Changing a minibinder against a Colletotrichum short-chain dehydrogenase

The starting design was a 73-residue minibinder set against a short-chain dehydrogenase from Colletotrichum, with one strand running along a target strand and a helix lying across the neighboring surface. All structures and binding outcomes described here were computed, not measured.

Target sequence: MQEANVWLITGTISCIGAALMKQFAARGDKVIATGRNATMRLADKKSDAAVPFDINVTSPLADIKAQVREAIQIFGHIDFVVSNAGYSLLSSIEEAENLFGAMKVVQAVLPHFRERKSGTFGFIGAGFG

Starting binder sequence: MLKLYFYILNYDEEKDKLKPIEIELVIKPGMSKKKRKKMLKKAKKKVKNSKWRDAIIKFFEVAIELVQKLAKQ

Predicted complex (target, then binder):
């Protein structure tokens, strides 16, 4: 049996983000479900395998770094970061802010991946053709 | 047509930097389970030599299924 992965998901409040949280946990992995006020807004979904955690990606980088350091301690490490902040490229101001926020999270987590010599960032975008 | 864009950044310890893998998948409303599996198989080919293959595949599987369910609503 393979060891469980630890996922950090941004934008978990959204319909897709909440569904990702449930699917990864159901597959035996651990999930840190982040978003603005996620602790309160996802309290009913908290479990040993799925922990809400407050990260507001519009915050200054220094604040996001501190939040990520705390989030890492929830399960001791992070294997995979999922950003589901954009549904299409550059289609709104909100999506642009989420894209910039995703870049801050990458910067905040990258030192951890360097220390572990491992890690993956995944980004989901959708567009109509 | 709904297009999914996956942008994967793997940490490459030899070069001490993130290495990208870009995958574009096309989702049609009502796409069959068989077609979804074939599409996933093509995406798996792109990452078969990565040491992170299993985690990336789990990400693809979950993301494709969830987006497909949303596209049918």
């Amino acid at each position: 049996m393979q060891e469980a992965n630890v996922w950090l998901i941004t934008g978990t409040i959204s319909c897709i983000g909440a569904a990702l949280m449930k699917q990864f946990a159901a597959r035996g992995d651990k999930v840190i479900a982040t978003g603005r006020n996620a602790t309160m807004r996802l309290a009913d979904k908290k479990s040993d395998a799925a922990v809400p955690f407050d990260i507001n990606v519009t915050s200054p980088l220094a604040d996001i770094k501190a939040q990520v350091r705390e989030a890492i301690q929830i399960f001791g490490h992070i294997d995979f970061v999922v950003s589901n902040a954009g549904y299409s490229l550059l289609s709104s101001i909100e999506e642009a802010e989420n894209l910039f926020g995703a870049m801050k999270v990458v910067q905040a987590v990258l030192p951890h991946f360097r220390e572990r010599k491992s890690g993956t960032f995944g980004f989901i975008g959708a567009g109509f053709g | 047509m709904l297009k999914l864009y996956f942008y994967i950044l793997n940490y490459d310890e030899e070069k001490d930097k993130l290495k990208p893998i870009e995958i574009e998948l096309v989702i049609k409303p009502g796409m069959s389970k068989k077609k979804r599996k074939k599409m996933l198989k093509k995406a798996k080919k792109k990452v078969k030599n990565s040491k992170w293959r299993d985690a990336i595949i789990k990400f693809f599987e979950v993301a494709i299924e969830l987006v497909q369910k949303l596209a049918k609503q």

The binder's first strand made backbone hydrogen bonds along the target from G119 to G127. Its second strand reached target L110, R114 and F121. Its second helix covered a hydrophobic patch including target W7, L20, F24 and F80, with salt bridges to target R27 and D29.

The first step, E13A + E61K, left predicted affinity about where it began. Binder A13 still rested against target K117, while binder K61 lost the glutamate's salt bridge to target R27, suggesting that this ion pair was dispensable. Neither change was kept.

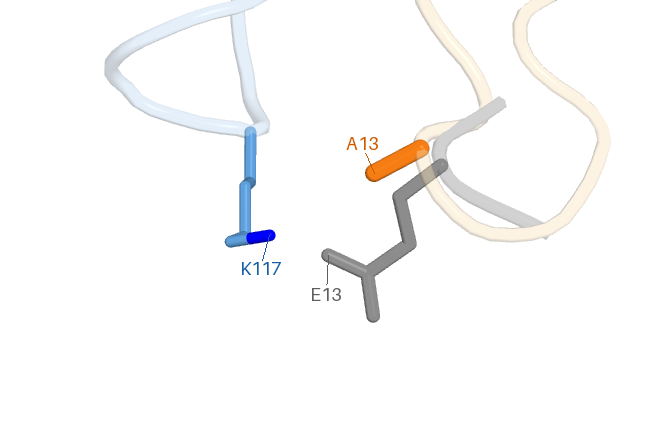
E13A beside target K117, with the old side chain in gray, the new one in orange and target residues in blue. Each close-up shows one of several predicted models, with close polar atoms joined by dashes; only those that persist from model to model count as bonds in the text.

Given K58E, the model expected essentially unaltered binding. This helix position traded a salt bridge with target D29 for a like-charge approach, but still contacted target W7, F24 and R27 and gained a hydrogen bond to target N5. These contacts may have offset the repulsion. Lysine stayed.

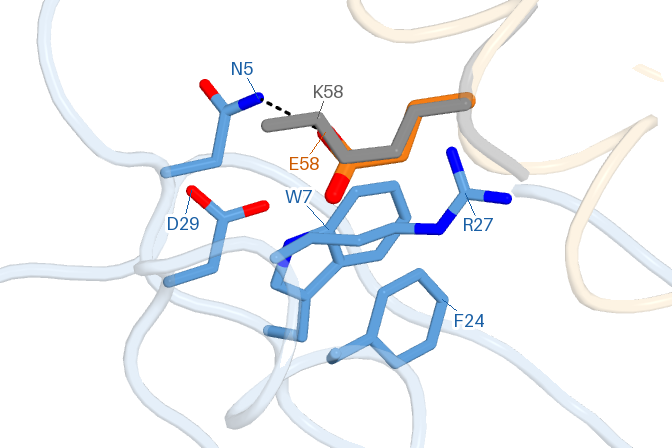
K58E among target N5, W7, F24, R27 and D29.

K3R + L18Q was predicted to make the binder less potent, and it could not be placed reliably. Binder K3 had paired through its backbone with target G127, and binder L18 had lain against target L110 and F121. A polar glutamine may suit that greasy patch poorly, but the two effects could not be separated. Both changes were dropped.

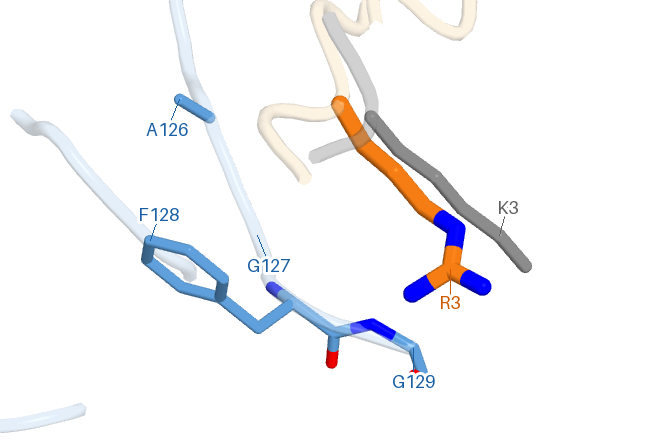
K3R near target A126 to G129, with the variant laid onto the earlier design's pose.

With W52Q, predicted affinity improved greatly. The binder's loop tryptophan had leaned on target S118, whereas glutamine hydrogen-bonded to the backbone of target G119. Binder I56 also came against target T120. A slimmer, polar side chain probably suited this exposed backbone better than a large ring. This became the best design so far.

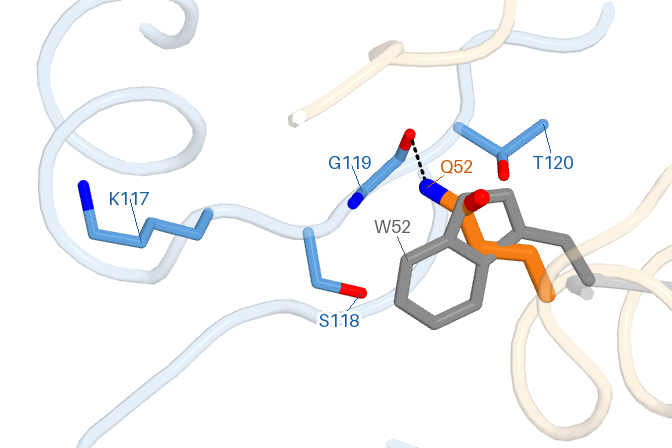
W52Q beside target K117, S118, G119 and T120.

Given L70W, binding was expected to stay about the same. Leucine, late in the binder's helix, had only grazed target I16, while tryptophan lay against both target C15 and I16. The added contact brought no clear benefit, and leucine stayed.

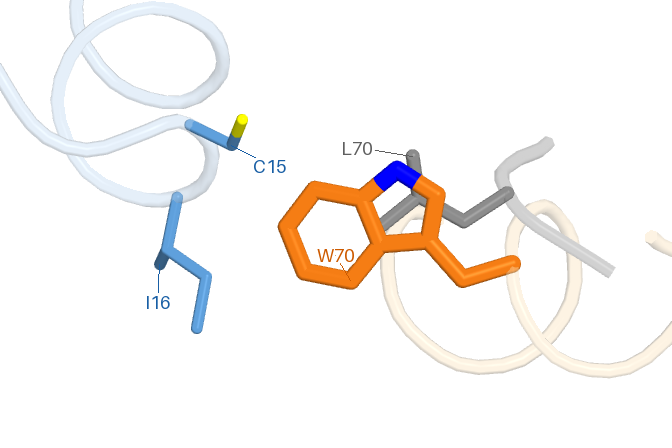
L70W next to target C15 and I16.

Y5P + L9D made the binder far less potent in the prediction, leaving no dependable pose. Binder Y5 and L9 had formed backbone hydrogen bonds with target G125 and F121. Proline lacks the amide hydrogen used in strand pairing, and aspartate would put a charge where leucine had met target F121 and F123. Either could explain the loss, and both were discarded.

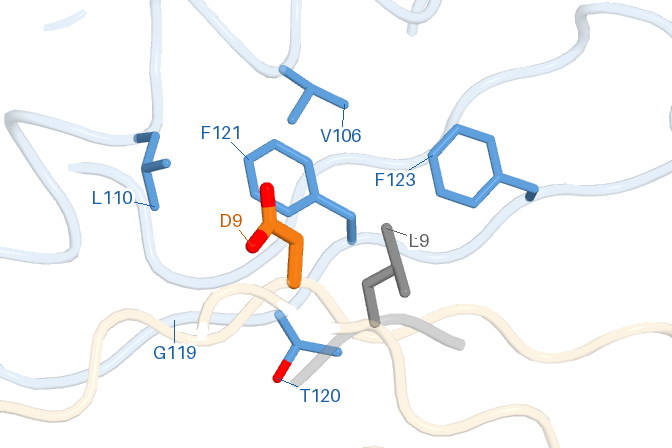
L9D near target L110, F121 and F123, with the variant laid onto the earlier design's pose.

Under I8F, predicted affinity fell. In the binder's first strand, phenylalanine pressed on target F80, T120 and G122, which isoleucine had only brushed. However, binder F59 lost its contacts with target F80 and G122, so the new ring may have crowded out a useful neighbor. Isoleucine stayed.

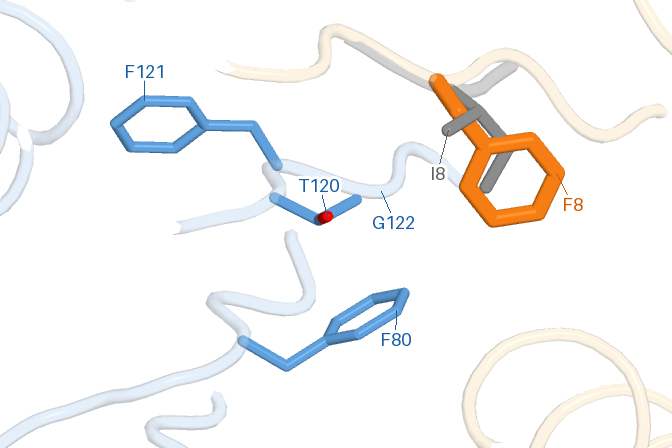
I8F among target F80, T120, F121 and G122.

Given D54T, the model expected little difference in binding. The binder's helix aspartate had scarcely reached target Q2, and threonine made no consistent contact, as would fit a peripheral position. The change was not kept.

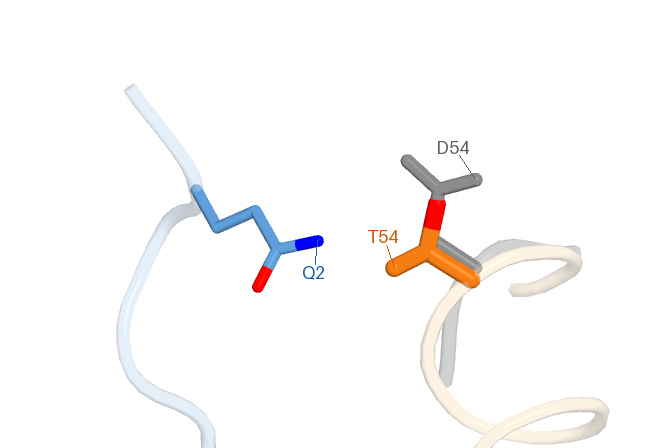
D54T near target Q2.

Q52V was predicted to leave the binder less potent than the best design so far. Valine only skimmed target F80 and T120, and its side chain could not replace glutamine's hydrogen bond to target G119. Binder I56 also lost contact with target T120. Removing bulk was apparently not all that glutamine offered, and Q52 stayed.

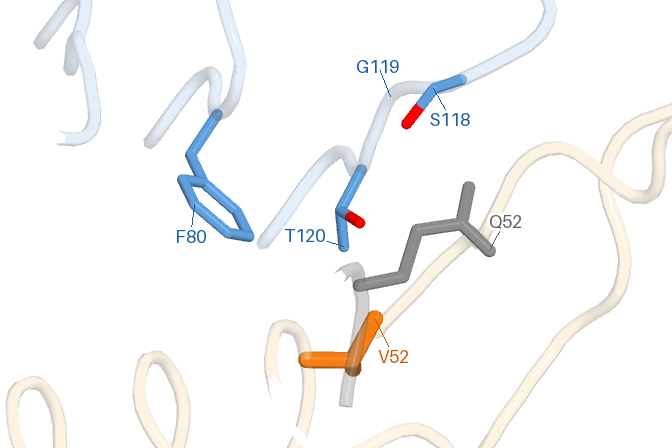
Q52V near target F80, S118, G119 and T120.

With L2S, predicted affinity was retained. Leucine in the binder's opening loop had rested on target F128, while serine hardly met target G127 or F128. That hydrophobic contact seemed to contribute little. The change was not adopted.

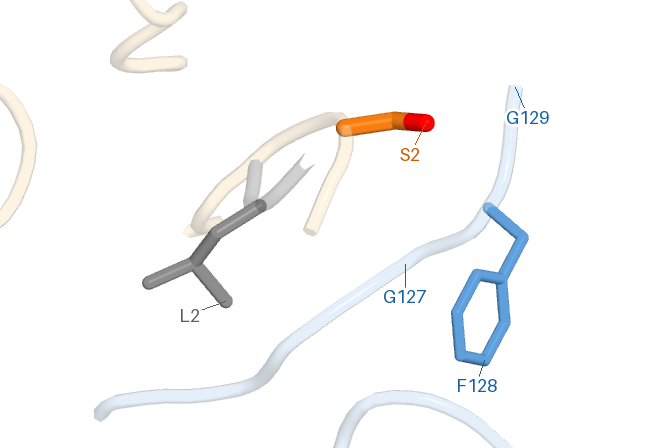
L2S near target G127, F128 and G129, with the old binder laid onto the new pose.

Given K3A, the expected binding was about the same. Binder A3 kept the hydrogen bond to target G127, which used the backbone and needed no long side chain. Elsewhere, binder D16 switched its salt bridge from target R114 to K117. The best design so far was unchanged.

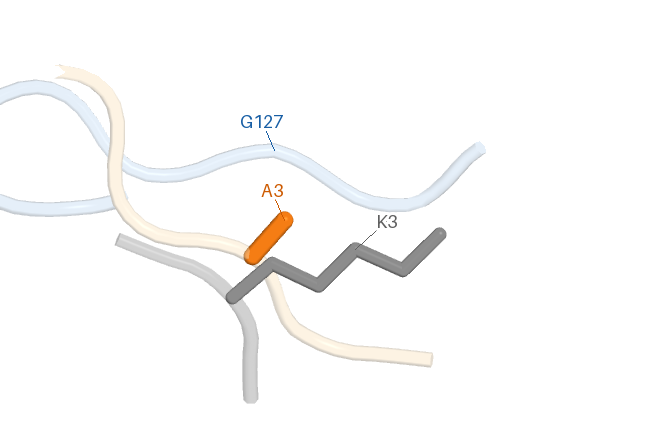
K3A beside target G127.

N10L left the binder about equally potent in the model. This strand position exchanged a hydrogen bond to target T120 for nonpolar contact with the same residue. Threonine offers both a hydroxyl and a methyl group, which may explain why either partner served. Asparagine stayed.

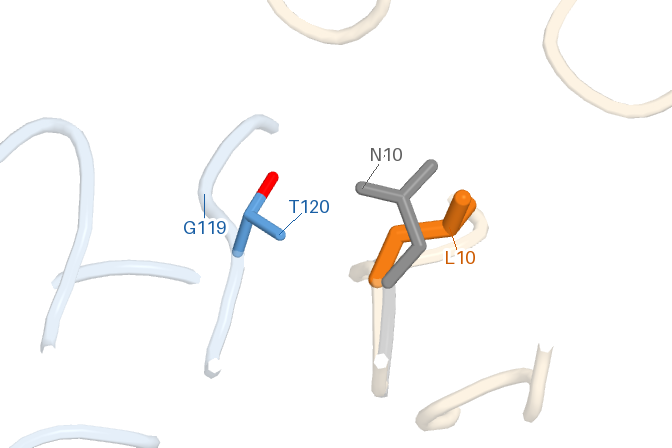
N10L beside target G119 and T120.

For L2S + K3H, predicted affinity held level. Binder S2 gave up its contact with target F128 but hydrogen-bonded to the backbone of target G127 and G129, and binder H3 kept the pairing with G127. Binder M1 settled against target A126 and F128. This end seemed able to rearrange at little cost, and neither change was kept.

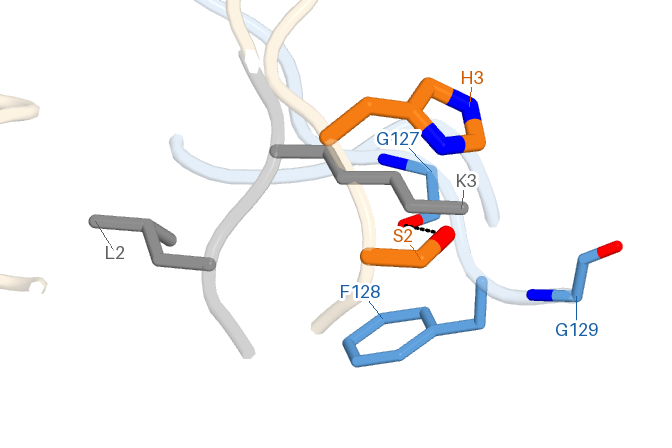
L2S + K3H near target G127, F128 and G129, with the old binder laid onto the new pose.

Given D16N, the model again expected similar binding. Neutralizing this residue in the binder's second strand removed its salt bridge to target R114 and left only glancing contact with R114 and K117. Surface ion pairs compete with water, which may be why the loss mattered little. Aspartate stayed.

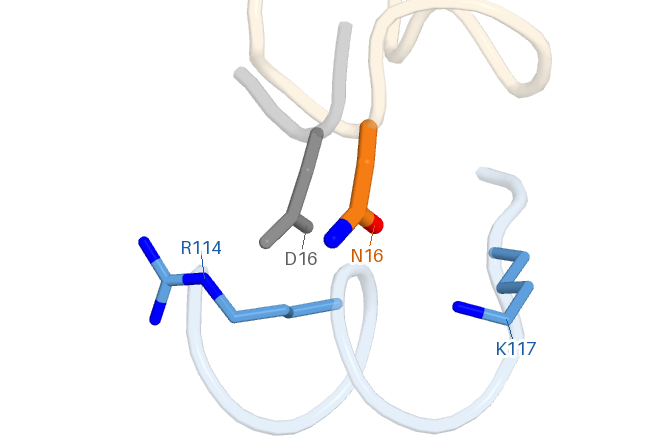
D16N near target R114 and K117.

A55L was predicted to make the binder more potent. Alanine in the binder's helix had touched only target F80, while leucine reached target N5, W7, D79 and F80, probably filling spare room beside the aromatic rings. Binder Q52 also gained a hydrogen bond to target T120. A55L joined W52Q in the best design so far.

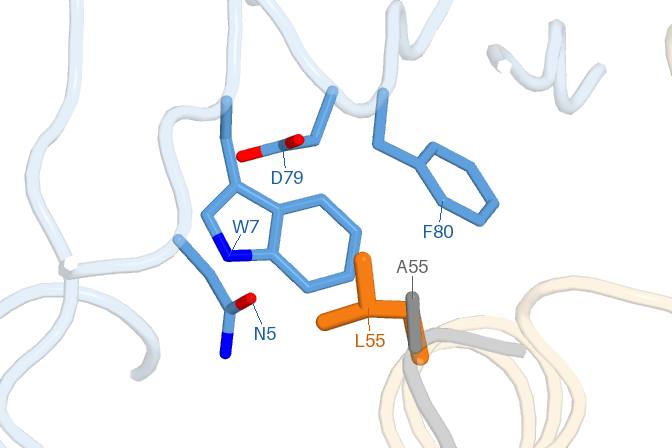
A55L among target N5, W7, D79 and F80.

With K3A + L66V, predicted affinity improved. Binder A3 lost lysine's contact with target G129 but stayed paired with G127. Binder V66 kept leucine's contacts with target A19, L20 and Q23 and added I16, while binder L70 came against target C15. The shorter valine may have let the helix settle closer. K3A alone had been neutral earlier, but L66V was never tried alone, so the gain belonged to the pair. Both were carried forward.

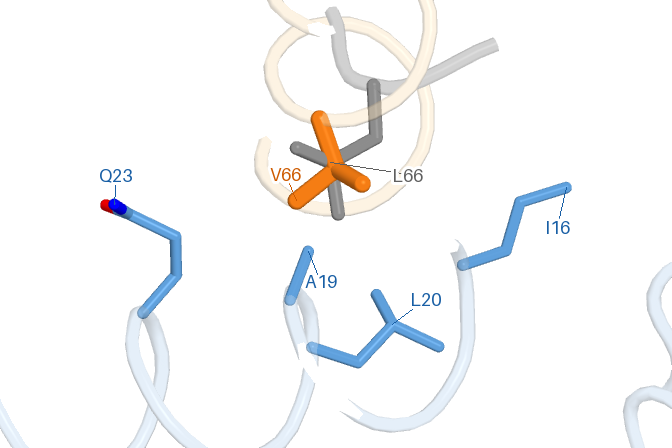
L66V among target I16, A19, L20 and Q23.

Given L9I + K58E, the model expected diminished binding. Binder I9 kept its backbone bond to target F121 and its contact with F123, but no longer nestled against F121. Binder E58 again faced the like charge of target D29, although binder E61 gained a salt bridge to target R27. K58E alone had been tolerated in the starting design, so the cause could have been isoleucine's different branching, the changed surroundings or the combination. Neither change was kept.

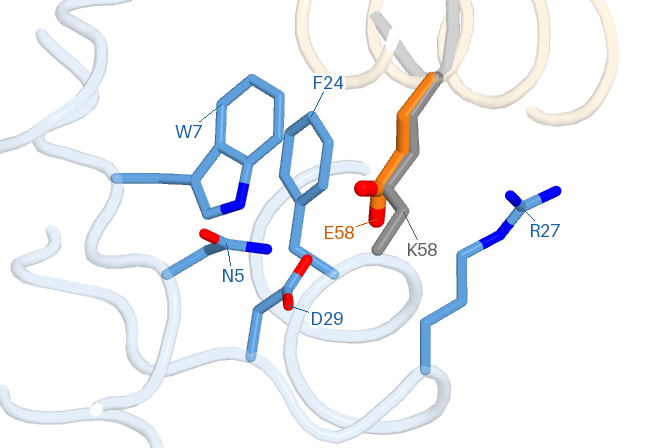
K58E among target N5, W7, F24, R27 and D29.

The best design overall carried K3A + W52Q + A55L + L66V. It was predicted to bind far better than the starting design, with a confidently modelled interface.

Final binder sequence: MLALYFYILNYDEEKDKLKPIEIELVIKPGMSKKKRKKMLKKAKKKVKNSKQRDLIIKFFEVAIEVVQKLAKQ

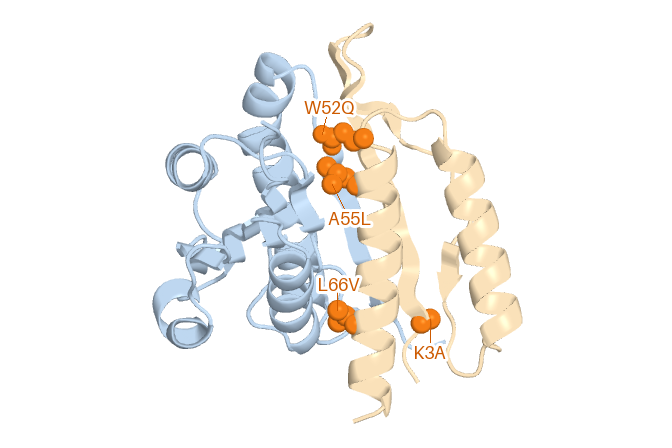
The whole final complex, with the target in pale blue, the binder in pale orange and the side chains that differ from the start as orange spheres.

For this target, the predictions favored an unbroken binder strand, pairing through positions 3, 5, 7, 9 and 11 with target G127, G125, F123, F121 and G119. The best design kept leucines at binder positions 9 and 18 against target F121 and its neighbors, although neither was changed alone. At binder position 52, glutamine, able to hydrogen-bond around target S118 to T120, was preferred to tryptophan or valine. Along the binder's helix, the favored arrangement was a fitted hydrophobic face: L55 and F59 against target W7 and F80, V62 against target F24, and V66 and L70 around target I16.

The predictions argued against a bulky ring at binder position 8 and, less certainly because the changes came in pairs, against proline in the paired strand or polar and charged replacements at positions 9 and 18. They were largely indifferent to the side chains tried at binder positions 2, 10, 16 and 54 and to extra bulk at 70, and individual salt bridges appeared to matter less than fit.